Scientist: A lone tryptophan sits among arginines and lysines in a loop of our target, the bacterial hydrogenase maturation factor HypA.

The target sequence is: MRSSARWKRKIIMHEVSIALGMAEELMRIARDNQARKITHIKLKIGKMSGIVTDSLIFAFDAIKSDYPLLSSALISIEEVPLVFKCSQCGENFEEDNLSFSSCPECKSYSLKLVSGEEQHIENVEVEV

The starting minibinder is: QLSEKEAEKLARALAKVFKKMIAQEPEFANAKNISLISMNLRREKGGVFLRLRYRIDGRIYQVEGTLKPDQSLEQESDFEEITEEEAEESSQ

Modelled complex:
């Protein structure tokens, strides 16, 4: 009887592409700064970035051995909350999703996004 | 958009991610050896066809899909066991 292992696990393709681009950027940064290796990478990832942070860590850990300066690097992620500022009353408030689009204090729809879309390297620690 | 060099880099990254996913599946949790034995790429109308084959404790498994211009993979097959004969005939 022929066995079949069938995956129903979601393929984390977006995060693999991001991890690959991040690794190449980090290698460029390390070379430009004459680093001997990267030891720790801190990322800021907003709740509304569209990135599943555990998937990004998984992808990075899988590929980093192909990059000499990253092979033992540890990655940490700061997940940044979705925060709006009301333009009418000035209140900052955190939101769980975009379905609430008015100020909880004054009911204004005049909102400015303060945080939640971040997708960048915040800090890189190296050995020289 | 997706050059041959970019497709190859993405395919290698995907192959390492799939290997890690295989190692975490309950069916393969006690596997002693998981290795990529082939990676085939072919340009097609909708993107780049990708076939990955792994040897897992003597058995051969494969998964196929299409790398899209946005660097996503559209999986076209389940991760399935194939025979040695099937692997040899289509290795090109």
């Amino acid at each position: 009887m022929r066995s079949s292992a069938r995956w129903k696990r979601k393929i984390i393709m977006h995060e693999v592409s991001i991890a690959l681009g991040m690794a190449e950027e980090l290698m460029r940064i390390a070379r430009d700064n004459q680093a001997r290796k990267i030891t720790h990478i801190k990322l800021k990832i907003g709740k509304m970035s569209g990135i599943v942070t555990d998937s990004l860590i998984f992808a990075f850990d899988a590929i980093k051995s192909d990059y000499p300066l990253l092979s033992s690097a540890l990655i940490s992620i700061e997940e940044v909350p979705l925060v709006f500022k009301c333009s009418q009353c000035g209140e900052n408030f955190e939101e769980d999703n975009l379905s609430f689009s008015s100020c909880p204090e004054c009911k204004s729809y005049s909102l400015k996004l303060v945080s939640g879309e971040e997708q960048h390297i915040e800090n890189v620690e190296v050995e020289v | 958009q997706l050059s041959e060099k970019e497709a190859e880099k993405l395919a290698r990254a995907l192959a390492k991610v799939f290997k890690k996913m295989i190692a975490q599946e309950p069916e393969f949790a006690n596997a002693k050896n998981i290795s990529l034995i082939s990676m085939n790429l072919r340009r097609e109308k909708g993107g780049v066809f990708l076939r990955l084959r792994y040897r897992i404790d003597g058995r051969i498994y494969q998964v196929e899909g299409t790398l899209k211009p946005d660097q996503s993979l559209e999986q076209e097959s389940d991760f399935e066991e194939i025979t040695e004969e099937e692997a040899e005939e289509s290795s090109q």

Colleague: All structures and outcomes here are computed, with nothing measured at the bench. Each variant is compared with the incumbent, the best design so far. Substituted residues are the binder's, and the partners they touch are the target's.

Scientist: Take F to Y at position 18 and F to L at position 79. Both phenylalanines touch target W7, and F18, in the first helix, also meets I11 and M13.

Colleague: The predicted effect is positive, and both carry forward. Y18 keeps W7 and I11, while L79 keeps W7 and adds a backbone hydrogen bond to A5. That may steady the target loop, though neither substitution is tested alone.

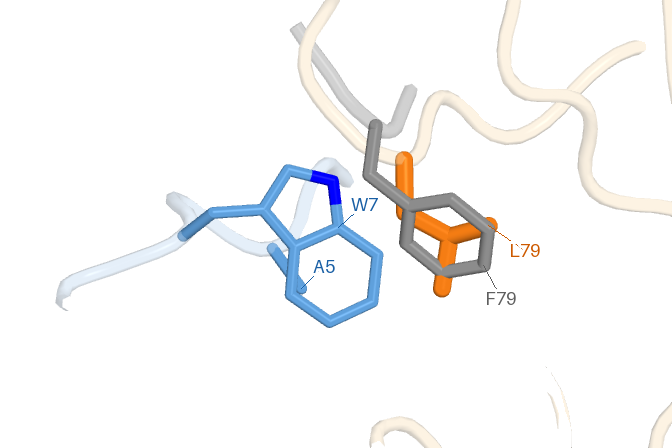
F to L at position 79, old side chain gray and new orange, with target A5 and W7 blue. Only one of the repeated predictions is pictured each time, with dashes for its possible hydrogen bonds; the description keeps to bonds found in a majority of the models.

Scientist: What about E to D at position 25, M to L at position 39 and L to F at position 73? Loop residue E25 touches target W7; in the sheet, L73 touches M13 and M39 has no lasting partner.

Colleague: Together they have a negative predicted effect. D25 bonds to R6 and W7, and F73 keeps M13, but binder K16 leaves target A62 and I63, perhaps outweighing the gains.

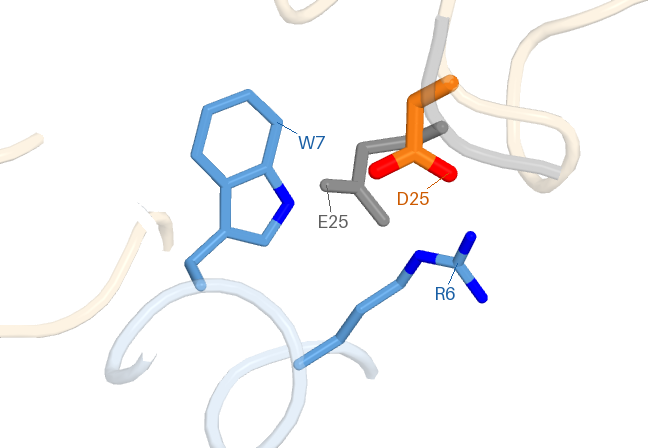
E to D at position 25, with target R6 and W7.

Scientist: And L to Y at position 14, N to K at position 33 and D to E at position 78? Helical L14 meets target I11 and M13; in the loops, D78 meets R6 and N33 nothing consistently.

Colleague: The predicted effect is negative. Y14 hydrogen-bonds to M13's backbone and E78 touches K8, but the binder shifts and its Q71 loses a bond to target S17. Tyrosine may be too bulky here.

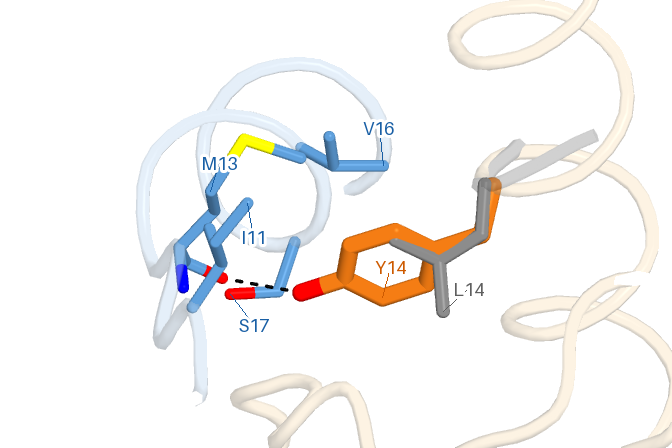
L to Y at position 14, with target I11, M13, V16 and S17.

Scientist: Consider L to G at position 14, L to F at position 73 and E to A at position 88. Both leucines touch target M13, L14 also touches I11, and E88, in the second helix, lacks a steady partner.

Colleague: This becomes the incumbent, with a positive predicted effect. G14 only grazes the target, while F73 covers I11 and M13, and binder Y18 bonds to target R9's backbone. Glycine may make room for the larger ring.

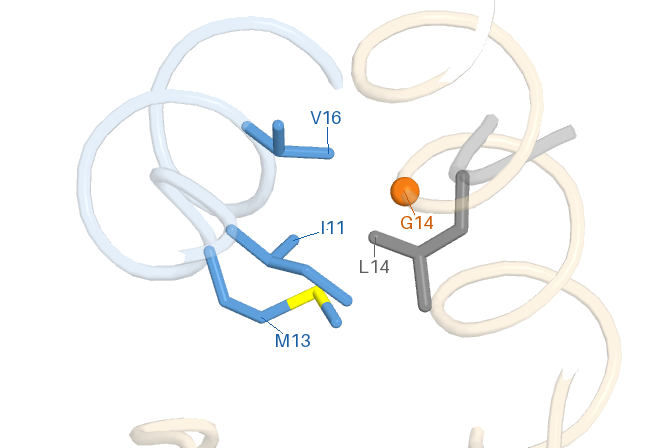
L to G at position 14, with target I11, M13 and V16.

Scientist: How about A to L at position 13, E to R at position 27 and Q to E at position 75? A13 meets target L20, E27 brushes W7, and Q75 touches K10 and bonds to I11's backbone.

Colleague: The predicted effect is strongly negative, and no reliable placement emerges. Crowding at position 13 or losing glutamine's hydrogen-bond donor could be responsible.

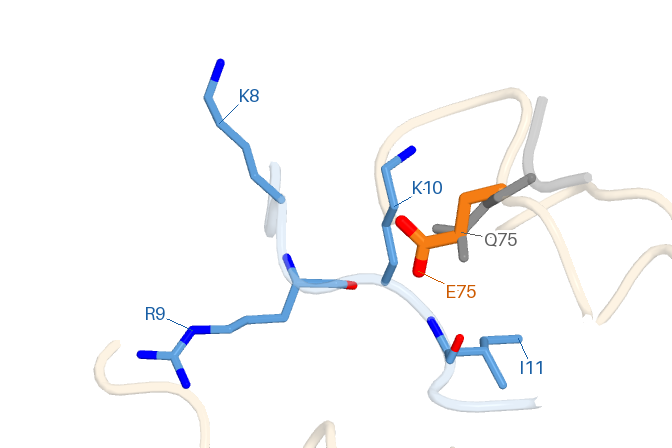
Q to E at position 75, overlaid on the earlier pose, with target K10 and I11.

Scientist: What of K to M at position 9 and E to D at position 81? K9 touches target L20 and salt-bridges E24; E81 pairs backbones with A5.

Colleague: They have a large negative predicted effect. M9 hardly reaches its partners, and D81 rests against S3. Losing both polar links plausibly loosens the interface.

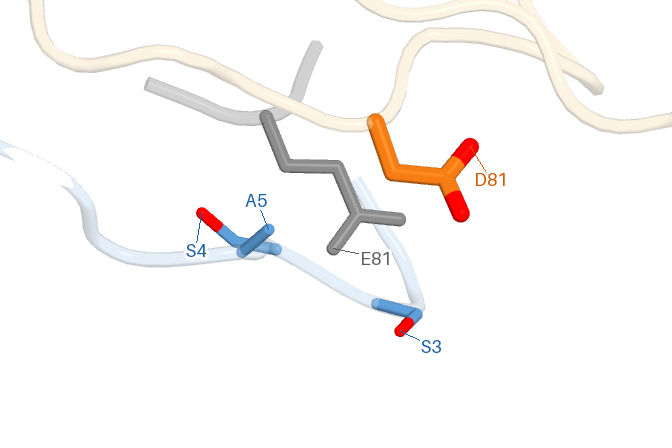
E to D at position 81, with target S3, S4 and A5.

Scientist: Take K to W at position 16, Y to V at position 18 and E to R at position 27. K16 bonds to target S65 and D66, Y18 contacts W7, K10, I11 and R9's backbone, and E27 skims W7.

Colleague: The predicted effect is sharply negative, leaving the complex uncertain. Tryptophan cannot replace lysine's salt bridge, nor valine tyrosine's reach, and either may matter.

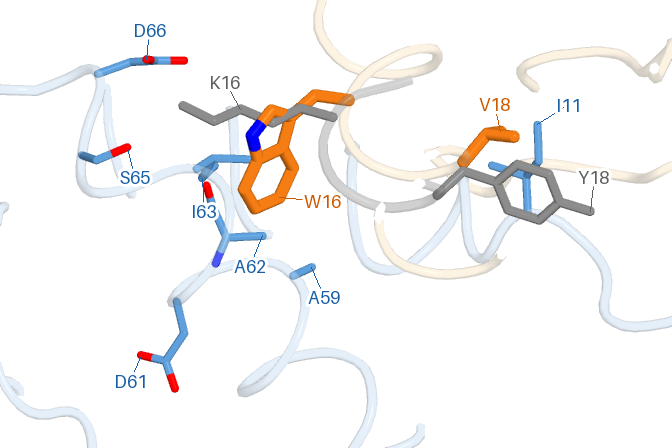
K to W at position 16 and Y to V at position 18, overlaid on the earlier pose, with target I11, S65 and D66.

Scientist: From those same contacts, what about K to Y at position 16 and Y to I at position 18?

Colleague: Again the predicted effect is strongly negative, without a dependable arrangement. Binder E27 is unchanged, so altering these two helix positions appears sufficient.

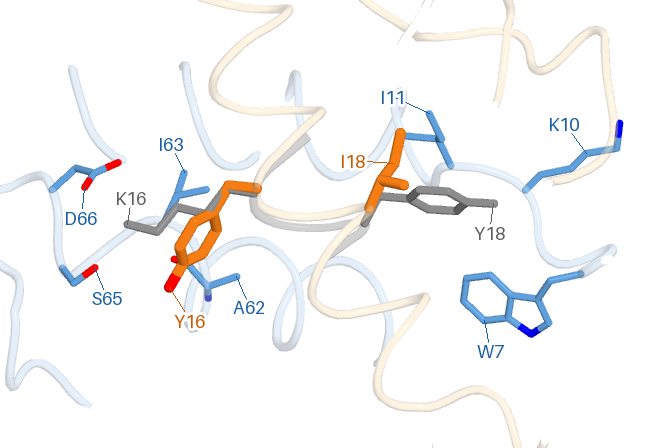
K to Y at position 16 and Y to I at position 18, overlaid on the earlier pose, with target W7, I11 and D66.

Scientist: And L to M at position 10 with L to H at position 52? L10 lies against target M13, V16 and S17, while strand residue L52 grazes I11.

Colleague: A strongly negative effect is predicted. M10 touches S17 and L20, H52 has no steady partner, and binder L67 loses target M13. Polar histidine might disturb the hydrophobic packing.

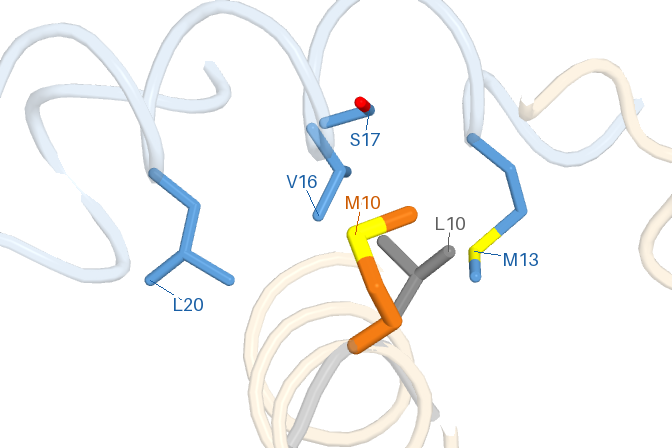
L to M at position 10, with target M13, V16, S17 and L20.

Scientist: Consider Q to R at position 75 and D to G at position 78. Q75 holds target K10 and I11; D78 salt-bridges R6 and touches K8.

Colleague: The predicted effect is heavily negative. R75 disengages, G78 only brushes W7 and K8, and binder E80 loses its bridge to target R6. A more positive surface probably suits this basic loop poorly.

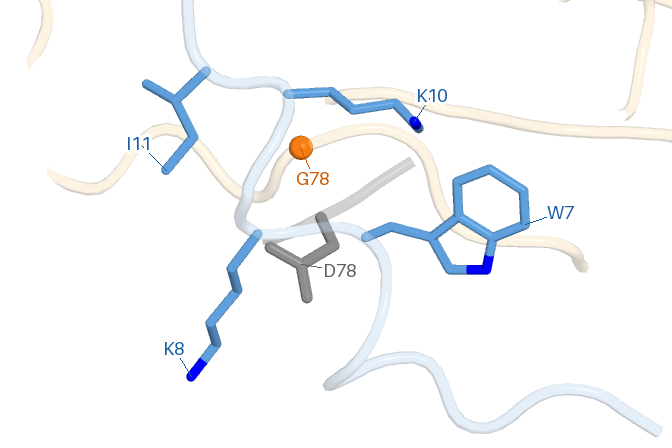
D to G at position 78, the old binder overlaid on the new pose, with target W7 and K8.

Scientist: How about Q to T at position 24 and E to D at position 25? Q24 ends the helix against target F58; E25 touches W7 and salt-bridges R9.

Colleague: Here the predicted effect is positive, and both are kept. T24 only skims F58, D25 retains W7 and the bridge, and binder E27 settles against target W7. These small differences don't clearly explain the gain.

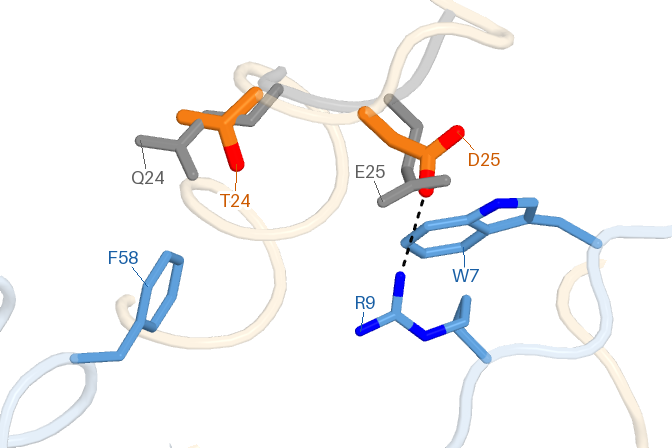
Q to T at position 24 and E to D at position 25, with target W7, R9 and F58.

Scientist: What of K to Y at position 20 and Q to G at position 71? K20 rests against target F58 and A62; Q71 hydrogen-bonds to S17.

Colleague: The predicted effect is very negative, with no trustworthy placement. Glycine removes the bonding side chain and may weaken its strand, though tyrosine could also contribute.

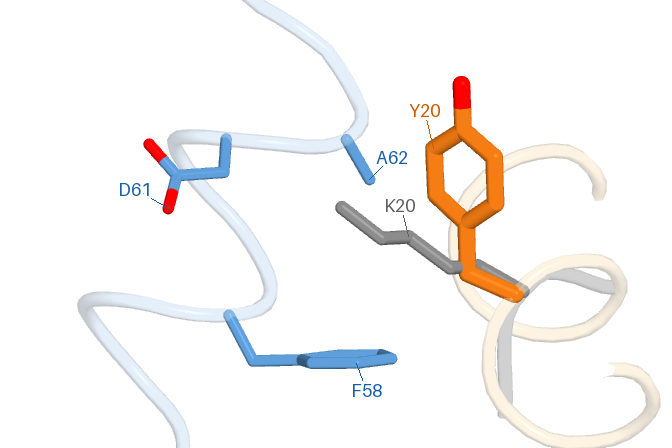
K to Y at position 20, with target F58, D61 and A62.

Scientist: Take M to W at position 21, T to F at position 24 and Q to V at position 71. M21 meets target I12 and F58, T24 skims F58, and Q71 bonds to S17.

Colleague: Their predicted effect is negative. Both rings reach F58 and V71 touches S17 without bonding, but binder Y18, I22 and D25 lose target W7. The added bulk may displace that tryptophan.

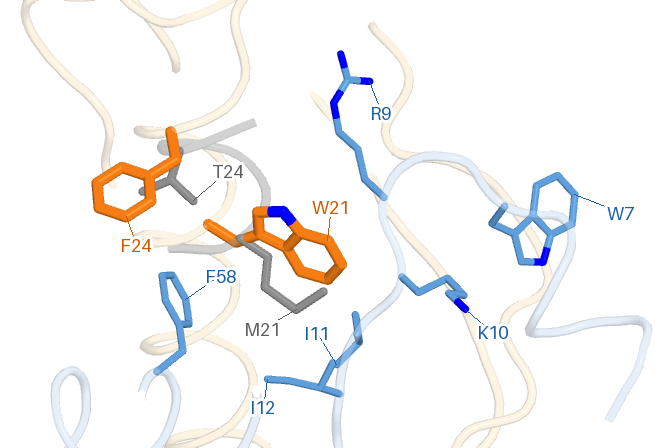
M to W at position 21 and T to F at position 24, with target W7, R9 and F58.

Scientist: And A to G at position 13 with Y to L at position 18? A13 touches target L20, and Y18 holds the tryptophan's loop.

Colleague: A negative effect is predicted. G13 makes only glancing contacts; L18 keeps W7 and I11 but loses K10 and the R9 bond, suggesting that hydrophobic contact alone does less here.

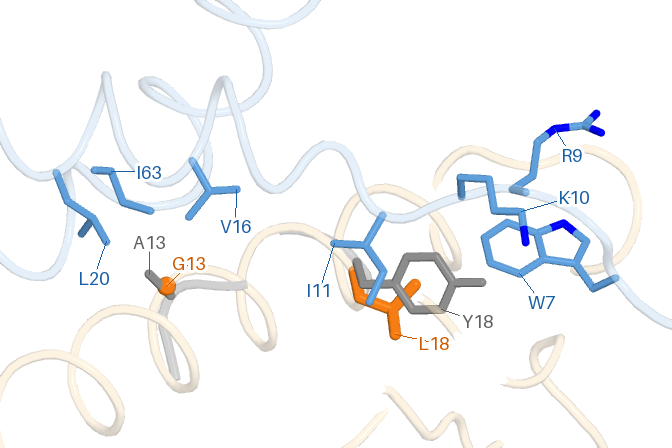
A to G at position 13 and Y to L at position 18, with target W7, I11 and L20.

Scientist: Consider V to I at position 17, Y to I at position 18 and Q to E at position 75. V17 nestles among target I12, V16, F58, A59 and A62; Y18 and Q75 bond to the target loop's backbone.

Colleague: The predicted effect is strongly negative, and the arrangement is unresolved. Losing those bonds is a plausible cause; position 17 cannot be judged separately.

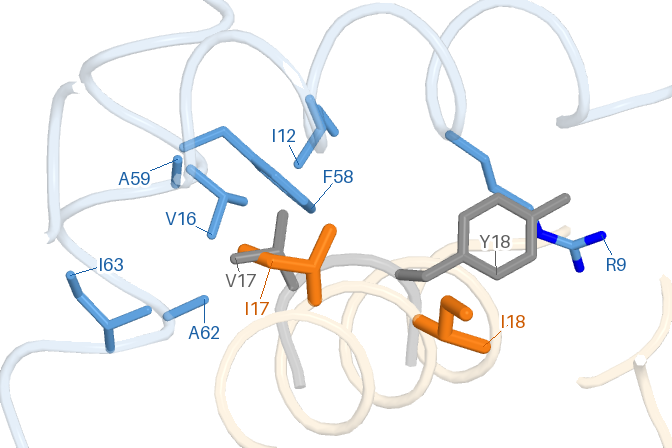
V to I at position 17 and Y to I at position 18, with target R9, I12 and F58.

Scientist: What about L to E at position 10, Y to V at position 18 and L to P at position 79? L10 touches target M13 and S17; Y18 and L79 both meet W7, L79 also through a backbone bond.

Colleague: This has a large negative predicted effect, with no credible placement. Proline lacks a backbone NH, glutamate brings charge near M13, and valine lacks tyrosine's hydroxyl; any could hurt.

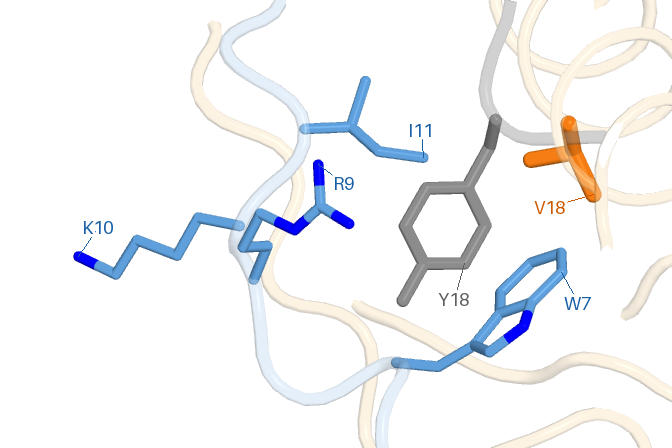
Y to V at position 18, with target W7, R9, K10 and I11.

Scientist: And M to F at position 21 with D to V at position 25? M21 meets target I12 and F58; D25 touches W7 and salt-bridges R9.

Colleague: The predicted effect is sharply negative. Both new residues touch W7 and F21 keeps F58, but the bridge disappears, as does binder Y18's bond to target R9. Nonpolar contact apparently doesn't compensate.

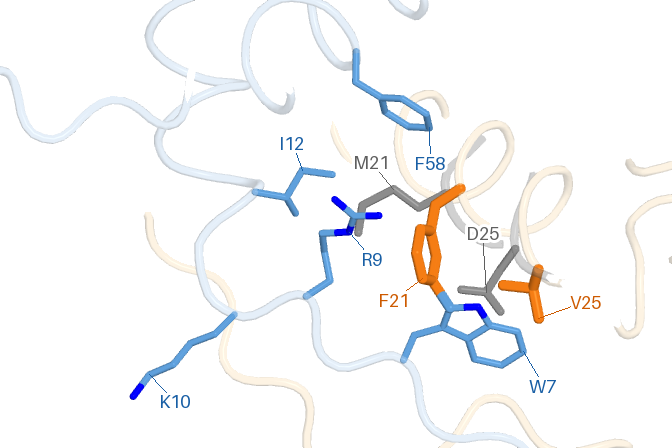
M to F at position 21 and D to V at position 25, with target W7, R9 and F58.

Scientist: Take K to R at position 20 and F to I at position 73. K20 touches target F58 and A62; F73 covers I11 and M13.

Colleague: A very negative effect is predicted. R20 adds contact with D61, while I73 keeps only M13. Uncovering I11 may be costly, though arginine could share the blame.

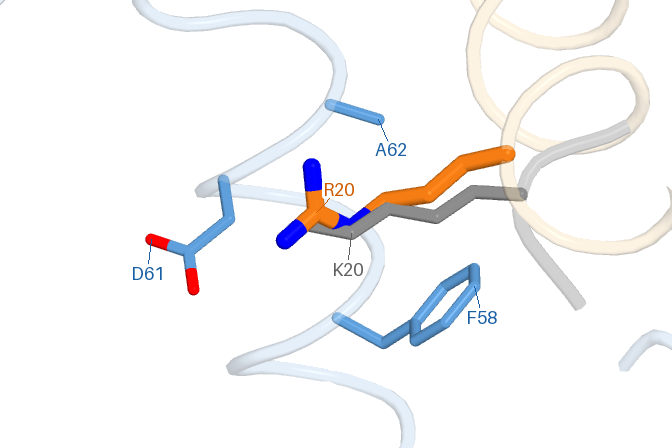
K to R at position 20, with target F58, D61 and A62.

Scientist: What of D to E at position 78 and L to F at position 79? D78 salt-bridges target K8; L79 touches W7 and pairs backbones with it.

Colleague: The predicted effect is strongly negative. E78 meets R2 instead, and F79 touches W7 without the backbone bond, suggesting that the two loops slip out of register.

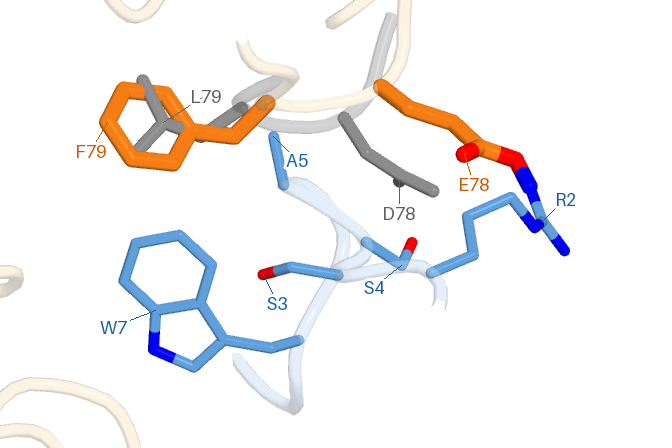
D to E at position 78 and L to F at position 79, the old binder overlaid on the new pose, with target R2 and W7.

Scientist: Which design is best overall?

Colleague: The incumbent carrying G14, Y18, T24, D25, F73, L79 and A88, whose combined predicted effect is strongly positive, with a confidently modelled interface.

Its sequence is: QLSEKEAEKLARAGAKVYKKMIATDPEFANAKNISLISMNLRREKGGVFLRLRYRIDGRIYQVEGTLKPDQSFEQESDLEEITEEEAAESSQ

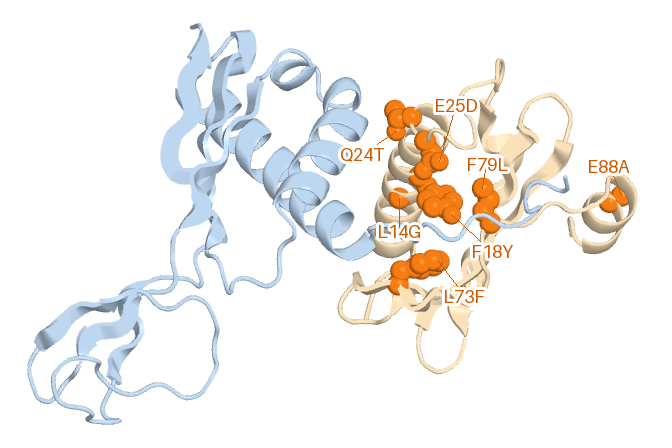
The final complex, target pale blue and binder pale orange, with side chains changed from the start as orange spheres.

Scientist: So what does this target want?

Colleague: The predictions favor a hydrophobic centre with polar anchors. Binder V17, M21 and K20's aliphatic stem meet target F58, while binder L10 and aromatic F73 cover target M13, with small residues at binder positions 13 and 14. The target's basic loop suits binder Y18 and Q75 for bonds to its backbone, L79 against its tryptophan, and acidic D25, D78 and E80. Binder lysines 9 and 16 answer target E24 and D66.

Because substitutions come in groups, individual preferences remain inferences. Still, the predictions disfavor extra bulk at binder positions 13, 14 and 21, aliphatic replacements for Y18, and giving up salt bridges or backbone hydrogen bonds.